Q: The target is a ribonuclease P protein component from Mycoplasmatota: MQKQFRLKKNWDFQKVIDNKKYVANKYLIIYFLESNEFKIGITIPKKFENSVGRNYNKRQIKAILNQMDILGYKYHFVFIARKEFCQASFKEKEEAVAQLFEKFRIYAKKRII

The starting binder is a nanobody, numbered sequentially along its chain: EVQLAESGGGLVEPGGSLRLSCAASGRTFDIIGMGWGRQAPGKQRELVATIYDFLDDRYVDSVKGRFTISRDNAKNTVYLQMNSLKPEDTAVYYCNADYISGGGIGAESWGQGTQVTVSS

Co-folded model of the target and the binder:
């Protein structure tokens, strides 16, 4: 995930979360905010992982997102890992992220329609 | 889904303290964040303090250093400790929760509100 597509500051994360729009499954929560550009933030709660584990899980989410056709979405997204994500296989993580974007697409389509 | 019940409001002198409580019931295991908003007469509701599992606690600038949000997960209860109260803190205070509804769609609940009045 290129640096230009990353949310960098706590205030940027907070703005997306304050929009109060999100979808979730067993593994992840995604908050989202309409924007003129694509950006992402990733949070792994400290209660689930130490710093090594948090960096590992962030890299895995970035790797999964790099393989997806999502750069065209004009949204800021904040990804939040749940406990089950941190304990999941890479394949399960891939499936969880894909499922969440399907939920997001359904949500976005209802709003447009 | 999630019901919220506030308590602890009342009349207090300037410089005084109050502790608000908000008990959550219903599908409380799906709560991902809680907070407090307030609405003064003739003004829009504003978020005052929030507590999430994945972010630092947040406060609006006007209450920083005076108000403290905290959470008792065993009781599914959030608190707002309000110290050094000022007349401008007079408002109805509302509890707020973010939770996950059926189908994995995010949802928000607000309580009915509790009046806080700061006056001599």
């Amino acid at each position: 995930m290129q640096k230009q597509f990353r949310l960098k500051k706590n205030w940027d994360f907070q703005k997306v979360i304050d929009n109060k729009k999100y979808v979730a499954n067993k593994y992840l929560i995604i908050y989202f905010l309409e924007s003129n550009e694509f950006k992402i933030g990733i949070t792994i709660p400290k209660k689930f992982e130490n710093s090594v584990g948090r960096n590992y899980n962030k890299r895995q989410i970035k790797a999964i997102l790099n393989q997806m056709d999502i750069l065209g979405y004009k949204y800021h997204f904040v990804f939040i890992a749940r406990k089950e994500f941190c304990q999941a296989s890479f394949k399960e993580k891939e499936e969880a992220v894909a499922q969440l974007f399907e939920k997001f697409r359904i949500y976005a389509k209802k709003r447009i329609i | 889904e999630v019901q919220l019940a506030e308590s602890g409001g009342g009349l207090v002198e300037p410089g005084g303290s109050l502790r608000l409580s908000c008990a959550a019931s219903g599908r409380t295991f799906d709560i991902i964040g809680m907070g407090w908003g307030r609405q003064a007469p003739g003004k829009q509701r504003e978020l005052v303090a929030t507590i999430y599992d994945f972010l630092d606690d947040r406060y609006v600038d006007s209450v920083k250093g005076r108000f403290t949000i905290s959470r008792d997960n065993a009781k599914n209860t959030v608190y707002l400790q309000m110290n050094s109260l000022k007349p401008e803190d007079t408002a109805v205070y509302y509890c707020n929760a973010d939770y996950i509804s059926g189908g994995g769609i995010g949802a928000e609940s607000w309580g009915q509100g509790t009046q806080v009045t700061v006056s001599s």

How does it sit?

A: Its CDR1 and CDR2 loops cover a hydrophobic patch formed by the target's Ile17, Tyr22, Ile29, Tyr31 and Ile80, while CDR3 runs along the target strand from Tyr22 to Ala24. All structures and binding effects here are calculated, not measured.

Q: True or false: I32M/Y99K would outperform the starting sequence.

A: False, it is predicted to underperform. In CDR1, Ile32 packs against the target's Tyr22, Ile29 and Tyr31; in CDR3, Tyr99's backbone hydrogen-bonds to target Tyr22. The mutant has no reliable placement, and either mutation could be responsible.

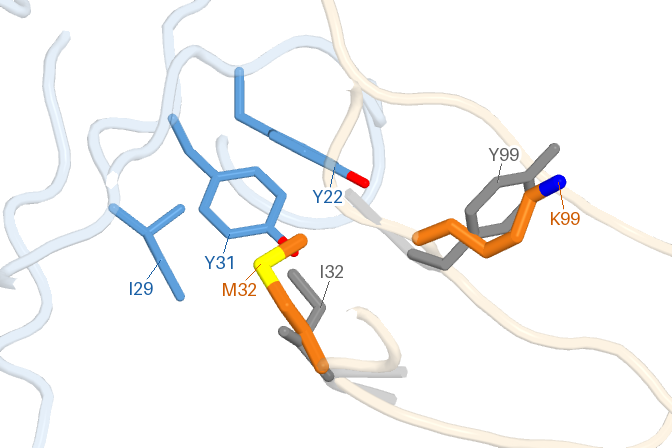
I32M/Y99K near target Tyr22, Ile29 and Tyr31, with old side chains gray, new ones orange and target residues blue. Throughout, dashed lines are the polar contacts of just the one model drawn; the text counts only contacts that most of the models share.

Q: Briefly: F54K/D98S and binding?

A: Predicted binding suffers. CDR2's Phe54 rests on target Ile17, Tyr31 and Ile80, while CDR3's Asp98 forms a salt bridge with target Lys20. No dependable pose emerges. Putting a charge into a hydrophobic patch is a plausible cost, though Asp98 changes too.

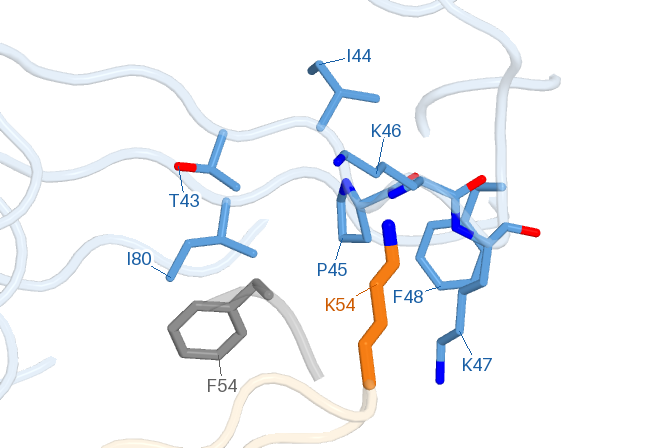
F54K, overlaid on the earlier pose, near target Pro45, Lys47 and Ile80.

Q: Which way does F54W/G104D move binding?

A: Downward, in the prediction, leaving the pose uncertain. Tryptophan enlarges Phe54's ring, and aspartate adds a side chain where CDR3's Gly104 pairs backbones with target Ala24. Either could crowd the fit.

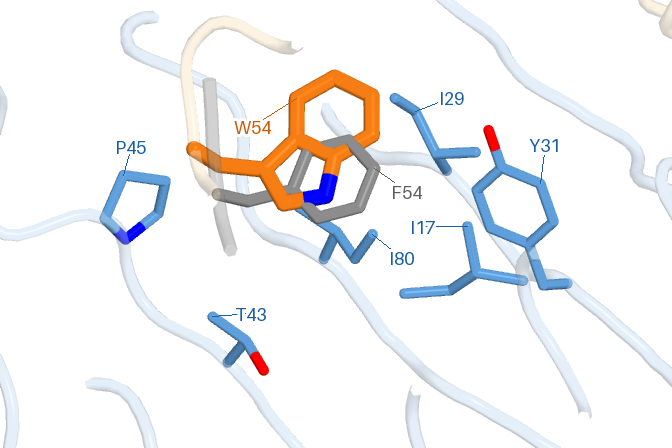
F54W near target Ile17, Ile29, Tyr31 and Ile80.

Q: Would G103E make the binder better?

A: Probably not; predicted binding looks unchanged. Gly103's backbone hydrogen-bonds to the target's Lys103, whereas glutamate only grazes that lysine. Opposite charges do not guarantee a salt bridge.

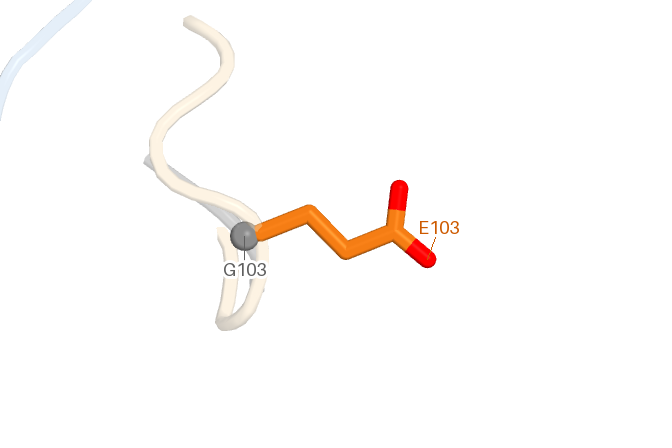
G103E, with no target residue close enough to draw.

Q: Suppose Y99V/E108Q goes in. What happens to binding?

A: It is expected to stay put. Val99 keeps the backbone bond to target Tyr22, suggesting that the ring is dispensable, and CDR3's Gln108 lies against target Lys20 as glutamate does. The binder's Phe54 gains contact with target Ile29, while Gly103 loses its hydrogen bond.

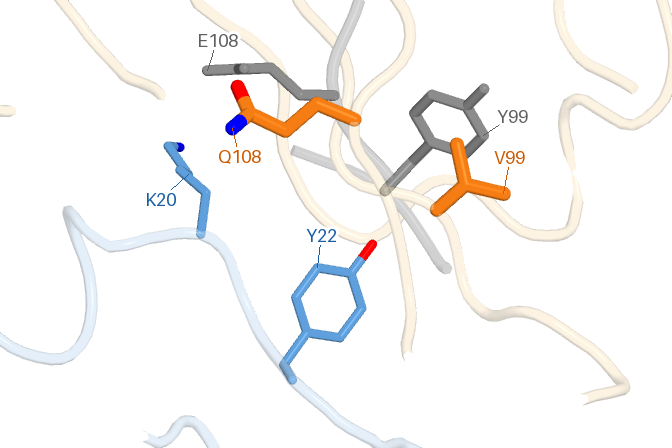
Y99V/E108Q near target Lys20 and Tyr22.

Q: Consider D53Y/G106H. Does it raise, lower or preserve binding?

A: It lowers predicted binding, with no trustworthy pose. Tyrosine cannot keep the salt bridge from CDR2's Asp53 to target Lys47, and histidine adds bulk where CDR3's Gly106 pairs backbones with target Tyr22. Their effects cannot be separated.

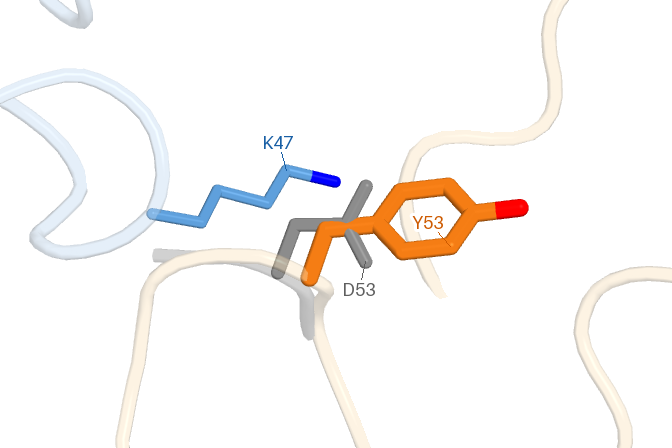
D53Y, overlaid on the earlier pose, near target Lys47.

Q: True or false: Y52I/F54L would beat the parent sequence.

A: False, it is predicted to fall behind. CDR2's Tyr52 touches target Ile17 and hydrogen-bonds to target Lys20, close to Phe54's patch. Both rings give way to smaller aliphatic groups, which may fill the space poorly, and the placement becomes uncertain.

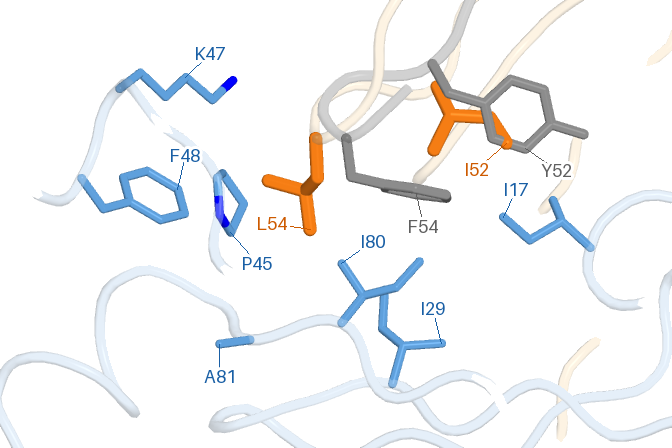
Y52I/F54L near target Ile17, Ile29, Lys47 and Ile80.

Q: I100L and binding, in brief?

A: Impaired, by prediction. CDR3's Ile100 packs on target Ala24, but the leucine mutant finds no convincing pose. The contacts do not explain why so modest a change matters.

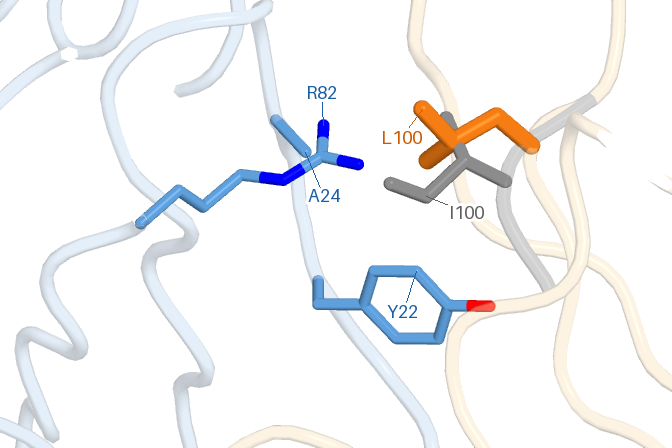
I100L near target Tyr22, Ala24 and Arg82.

Q: What direction does binding take with F54W alone?

A: Downward in the model, again without a reliable pose. Tryptophan is thus enough to do harm without G104D. The hollow among target Ile17, Tyr31 and Ile80 seems to suit phenylalanine's size and shape.

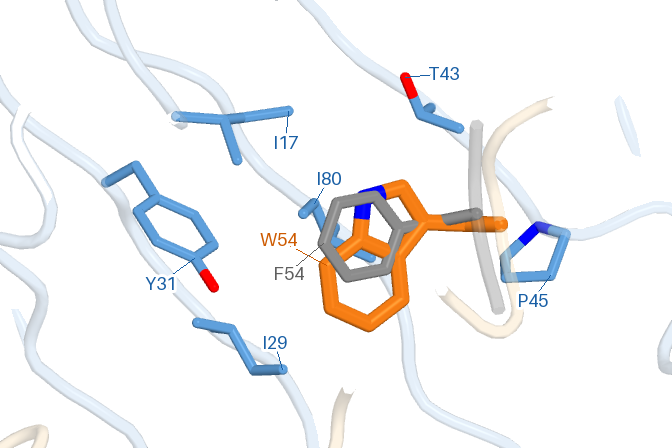
F54W near target Ile17, Ile29, Tyr31 and Ile80.

Q: Would L55Q improve the binder?

A: Probably, yes, by a large predicted margin. CDR2's Leu55 packs on target Ile17, whereas glutamine only brushes Ile17 and neighboring Gln14. A polar group may suit this rim of the patch, though such light contacts hardly explain the gain. This mutant becomes the parent sequence.

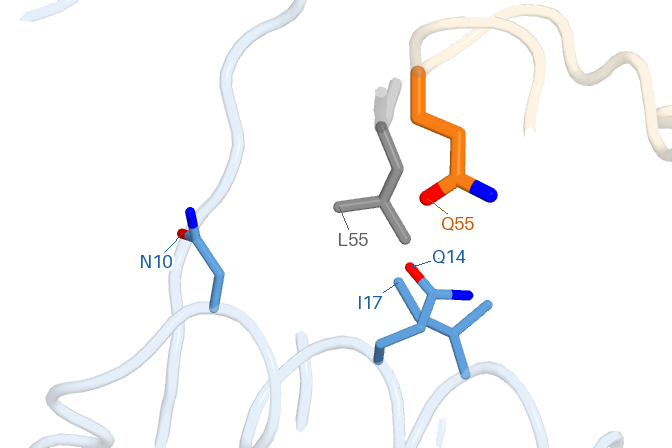
L55Q near target Asn10, Gln14 and Ile17.

Q: What happens to binding with R58P/N96G?

A: Predicted binding drops sharply, and no firm pose remains. CDR2's Arg58 lies against target Gln14 and forms a salt bridge with target Asp18, while CDR3's Asn96 hydrogen-bonds to target Lys20. Proline and glycine strip away both polar side chains and may disturb the backbone too.

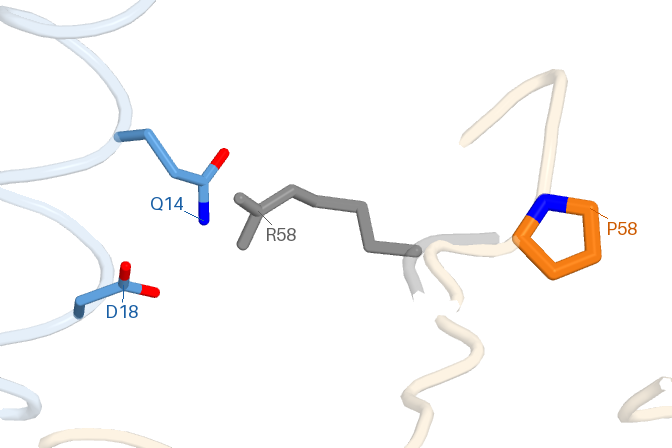
R58P, overlaid on the earlier pose, near target Gln14 and Asp18.

Q: Does Y52E/I100F raise, lower or preserve binding?

A: It roughly preserves predicted binding. Glu52 gives up tyrosine's hydrogen bond to target Lys20 and just skims target Lys47, while Phe100 extends its packing from target Ala24 to Asn25 and Arg82. A loss and a gain may cancel. The parent sequence stays.

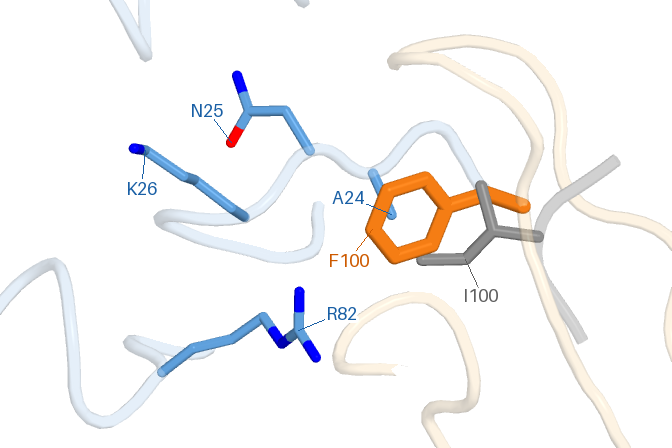
I100F near target Ala24, Asn25 and Arg82.

Q: True or false: Q55I would outperform the parent sequence.

A: False, it is predicted to do far worse. Isoleucine restores packing on target Ile17, and other contacts appear, but the binder loses Asp53's backbone bond to target Lys47 and Glu108's salt bridge to target Lys20. With leucine also trailing glutamine, position 55 appears to prefer polarity over extra hydrophobic contact.

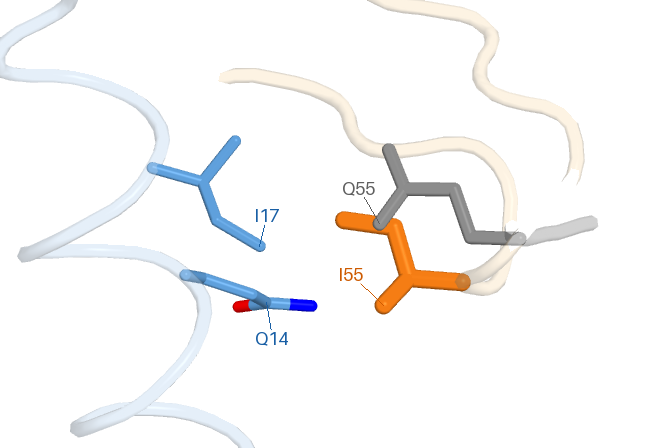
Q55I near target Gln14 and Ile17.

Q: Briefly: D56P and binding?

A: No appreciable effect is predicted. Neither aspartate nor proline makes lasting target contact from this CDR2 position, which may explain the tolerance.

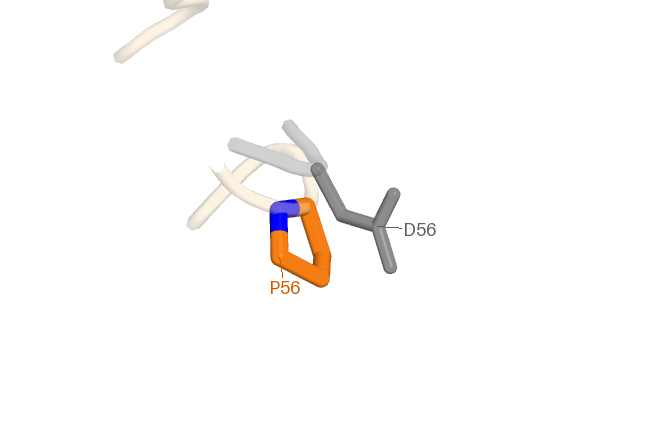
D56P, with no target residue close enough to draw.

Q: In which direction does G33A/D98Q shift binding?

A: Upward: predicted binding improves. Gln98 trades aspartate's salt bridge with target Lys20 for packing on target Tyr22 and a hydrogen bond to target Tyr31, while still touching the lysine. The binder's Tyr52 and Gln55 gain hydrogen bonds to target Gln14. CDR1's Ala33, like the glycine, makes no steady contact but could stiffen its loop, so the credit is unresolved. Both mutations join the parent sequence.

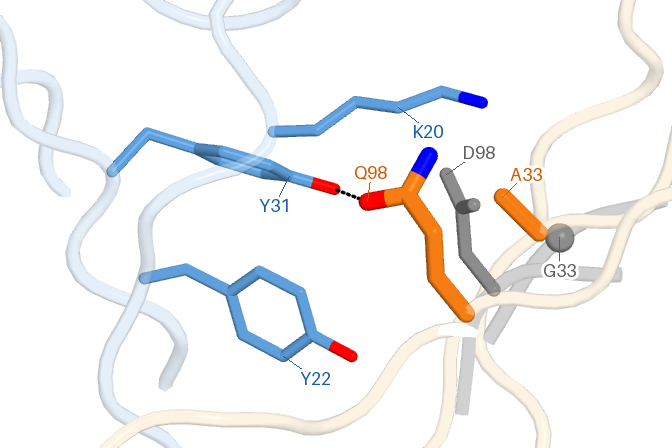
G33A/D98Q near target Lys20, Tyr22 and Tyr31.

Q: Would R58K make a better binder?

A: Probably not; the prediction looks unchanged. Lysine keeps arginine's packing on target Gln14 and its salt bridge with target Asp18, so either positive side chain seems to serve.

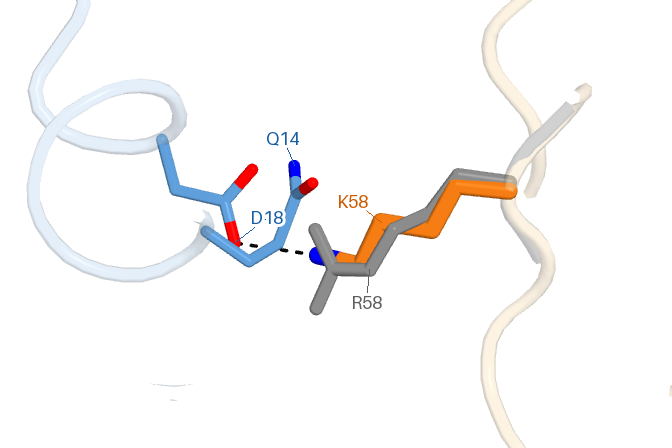
R58K near target Gln14 and Asp18.

Q: Suppose Y52M is introduced. What happens?

A: Predicted binding falls steeply. Tyr52 hydrogen-bonds to target Gln14 and packs on target Ile17; methionine holds neither contact, and a salt bridge gained between the binder's Asp53 and target Lys47 does not compensate. Polarity may matter here, since glutamate is tolerated alongside I100F, though in an earlier parent sequence.

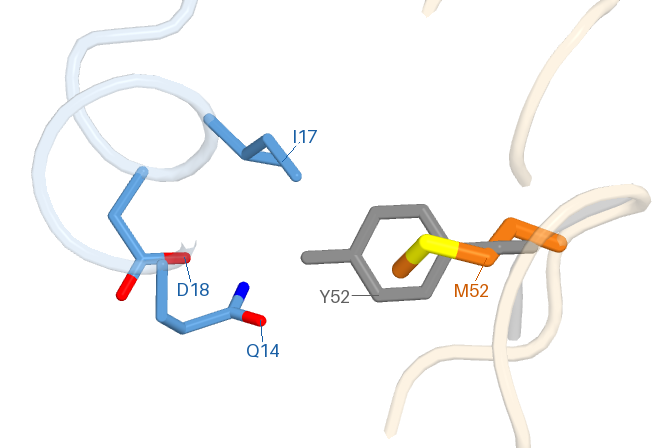
Y52M near target Gln14, Ile17 and Asp18.

Q: Consider D30G/S101N. Is binding raised, lowered or preserved?

A: Raised, according to the prediction. CDR1's position 30 has no steady target contact before or after, and CDR3's Asn101 loses serine's faint touch on target Lys103. The binder's Tyr52 also stops packing on target Ile17. These contacts do not account for the gain. Both mutations are kept.

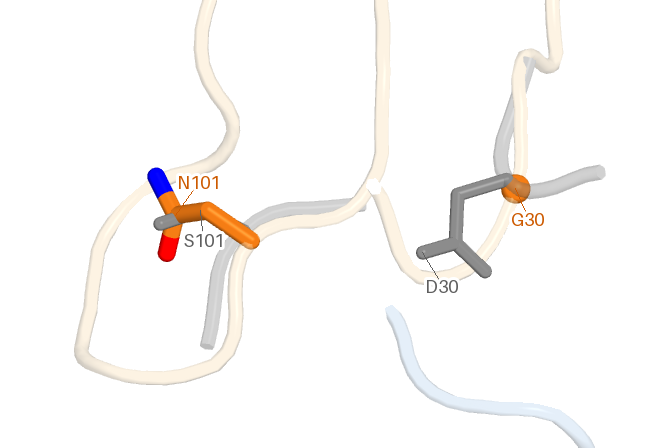
D30G/S101N, with no target residue close enough to draw.

Q: Which design is best overall?

A: The one carrying D30G/G33A/L55Q/D98Q/S101N, predicted to bind far better than the start, with a confidently modelled interface: EVQLAESGGGLVEPGGSLRLSCAASGRTFGIIAMGWGRQAPGKQRELVATIYDFQDDRYVDSVKGRFTISRDNAKNTVYLQMNSLKPEDTAVYYCNAQYINGGGIGAESWGQGTQVTVSS

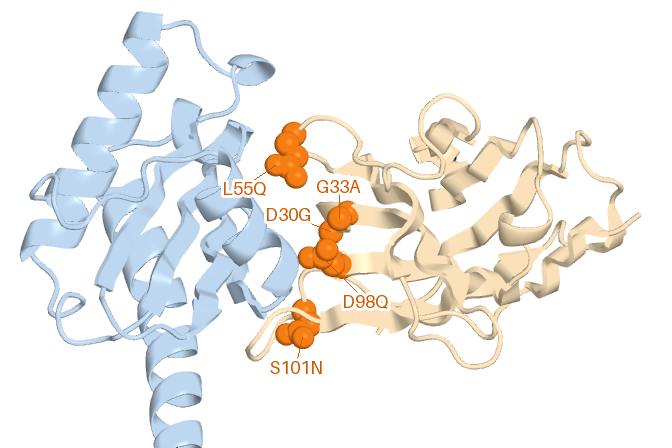
The final complex, target pale blue and binder pale orange, with side chains that differ from the start as orange spheres.

Q: What does this target want from a binder?

A: The predictions favor a hydrophobic center with polar edges. At the center, the binder's Phe54 sits on target Ile17, Ile29, Tyr31 and Ile80, with Ile32 alongside. At the edges, they favor glutamine at 55 facing target Gln14, arginine or lysine at 58 facing target Asp18, and Asn96, Gln98 and Glu108 around target Lys20, although position 108 may not need its charge.

CDR3 holds target Tyr22 through the backbone at positions 99, 106 and 107, and packs Ile100 on target Ala24. Keeping Gly104 and Gly106 is prudent, though neither is changed alone. Tyr52 is also worth keeping, despite lacking a steady contact in the final model.

The predictions disfavor tryptophan at 54, leucine or isoleucine at 55, methionine at 52, leucine at 100, and removing the polar side chains at 58 and 96 together.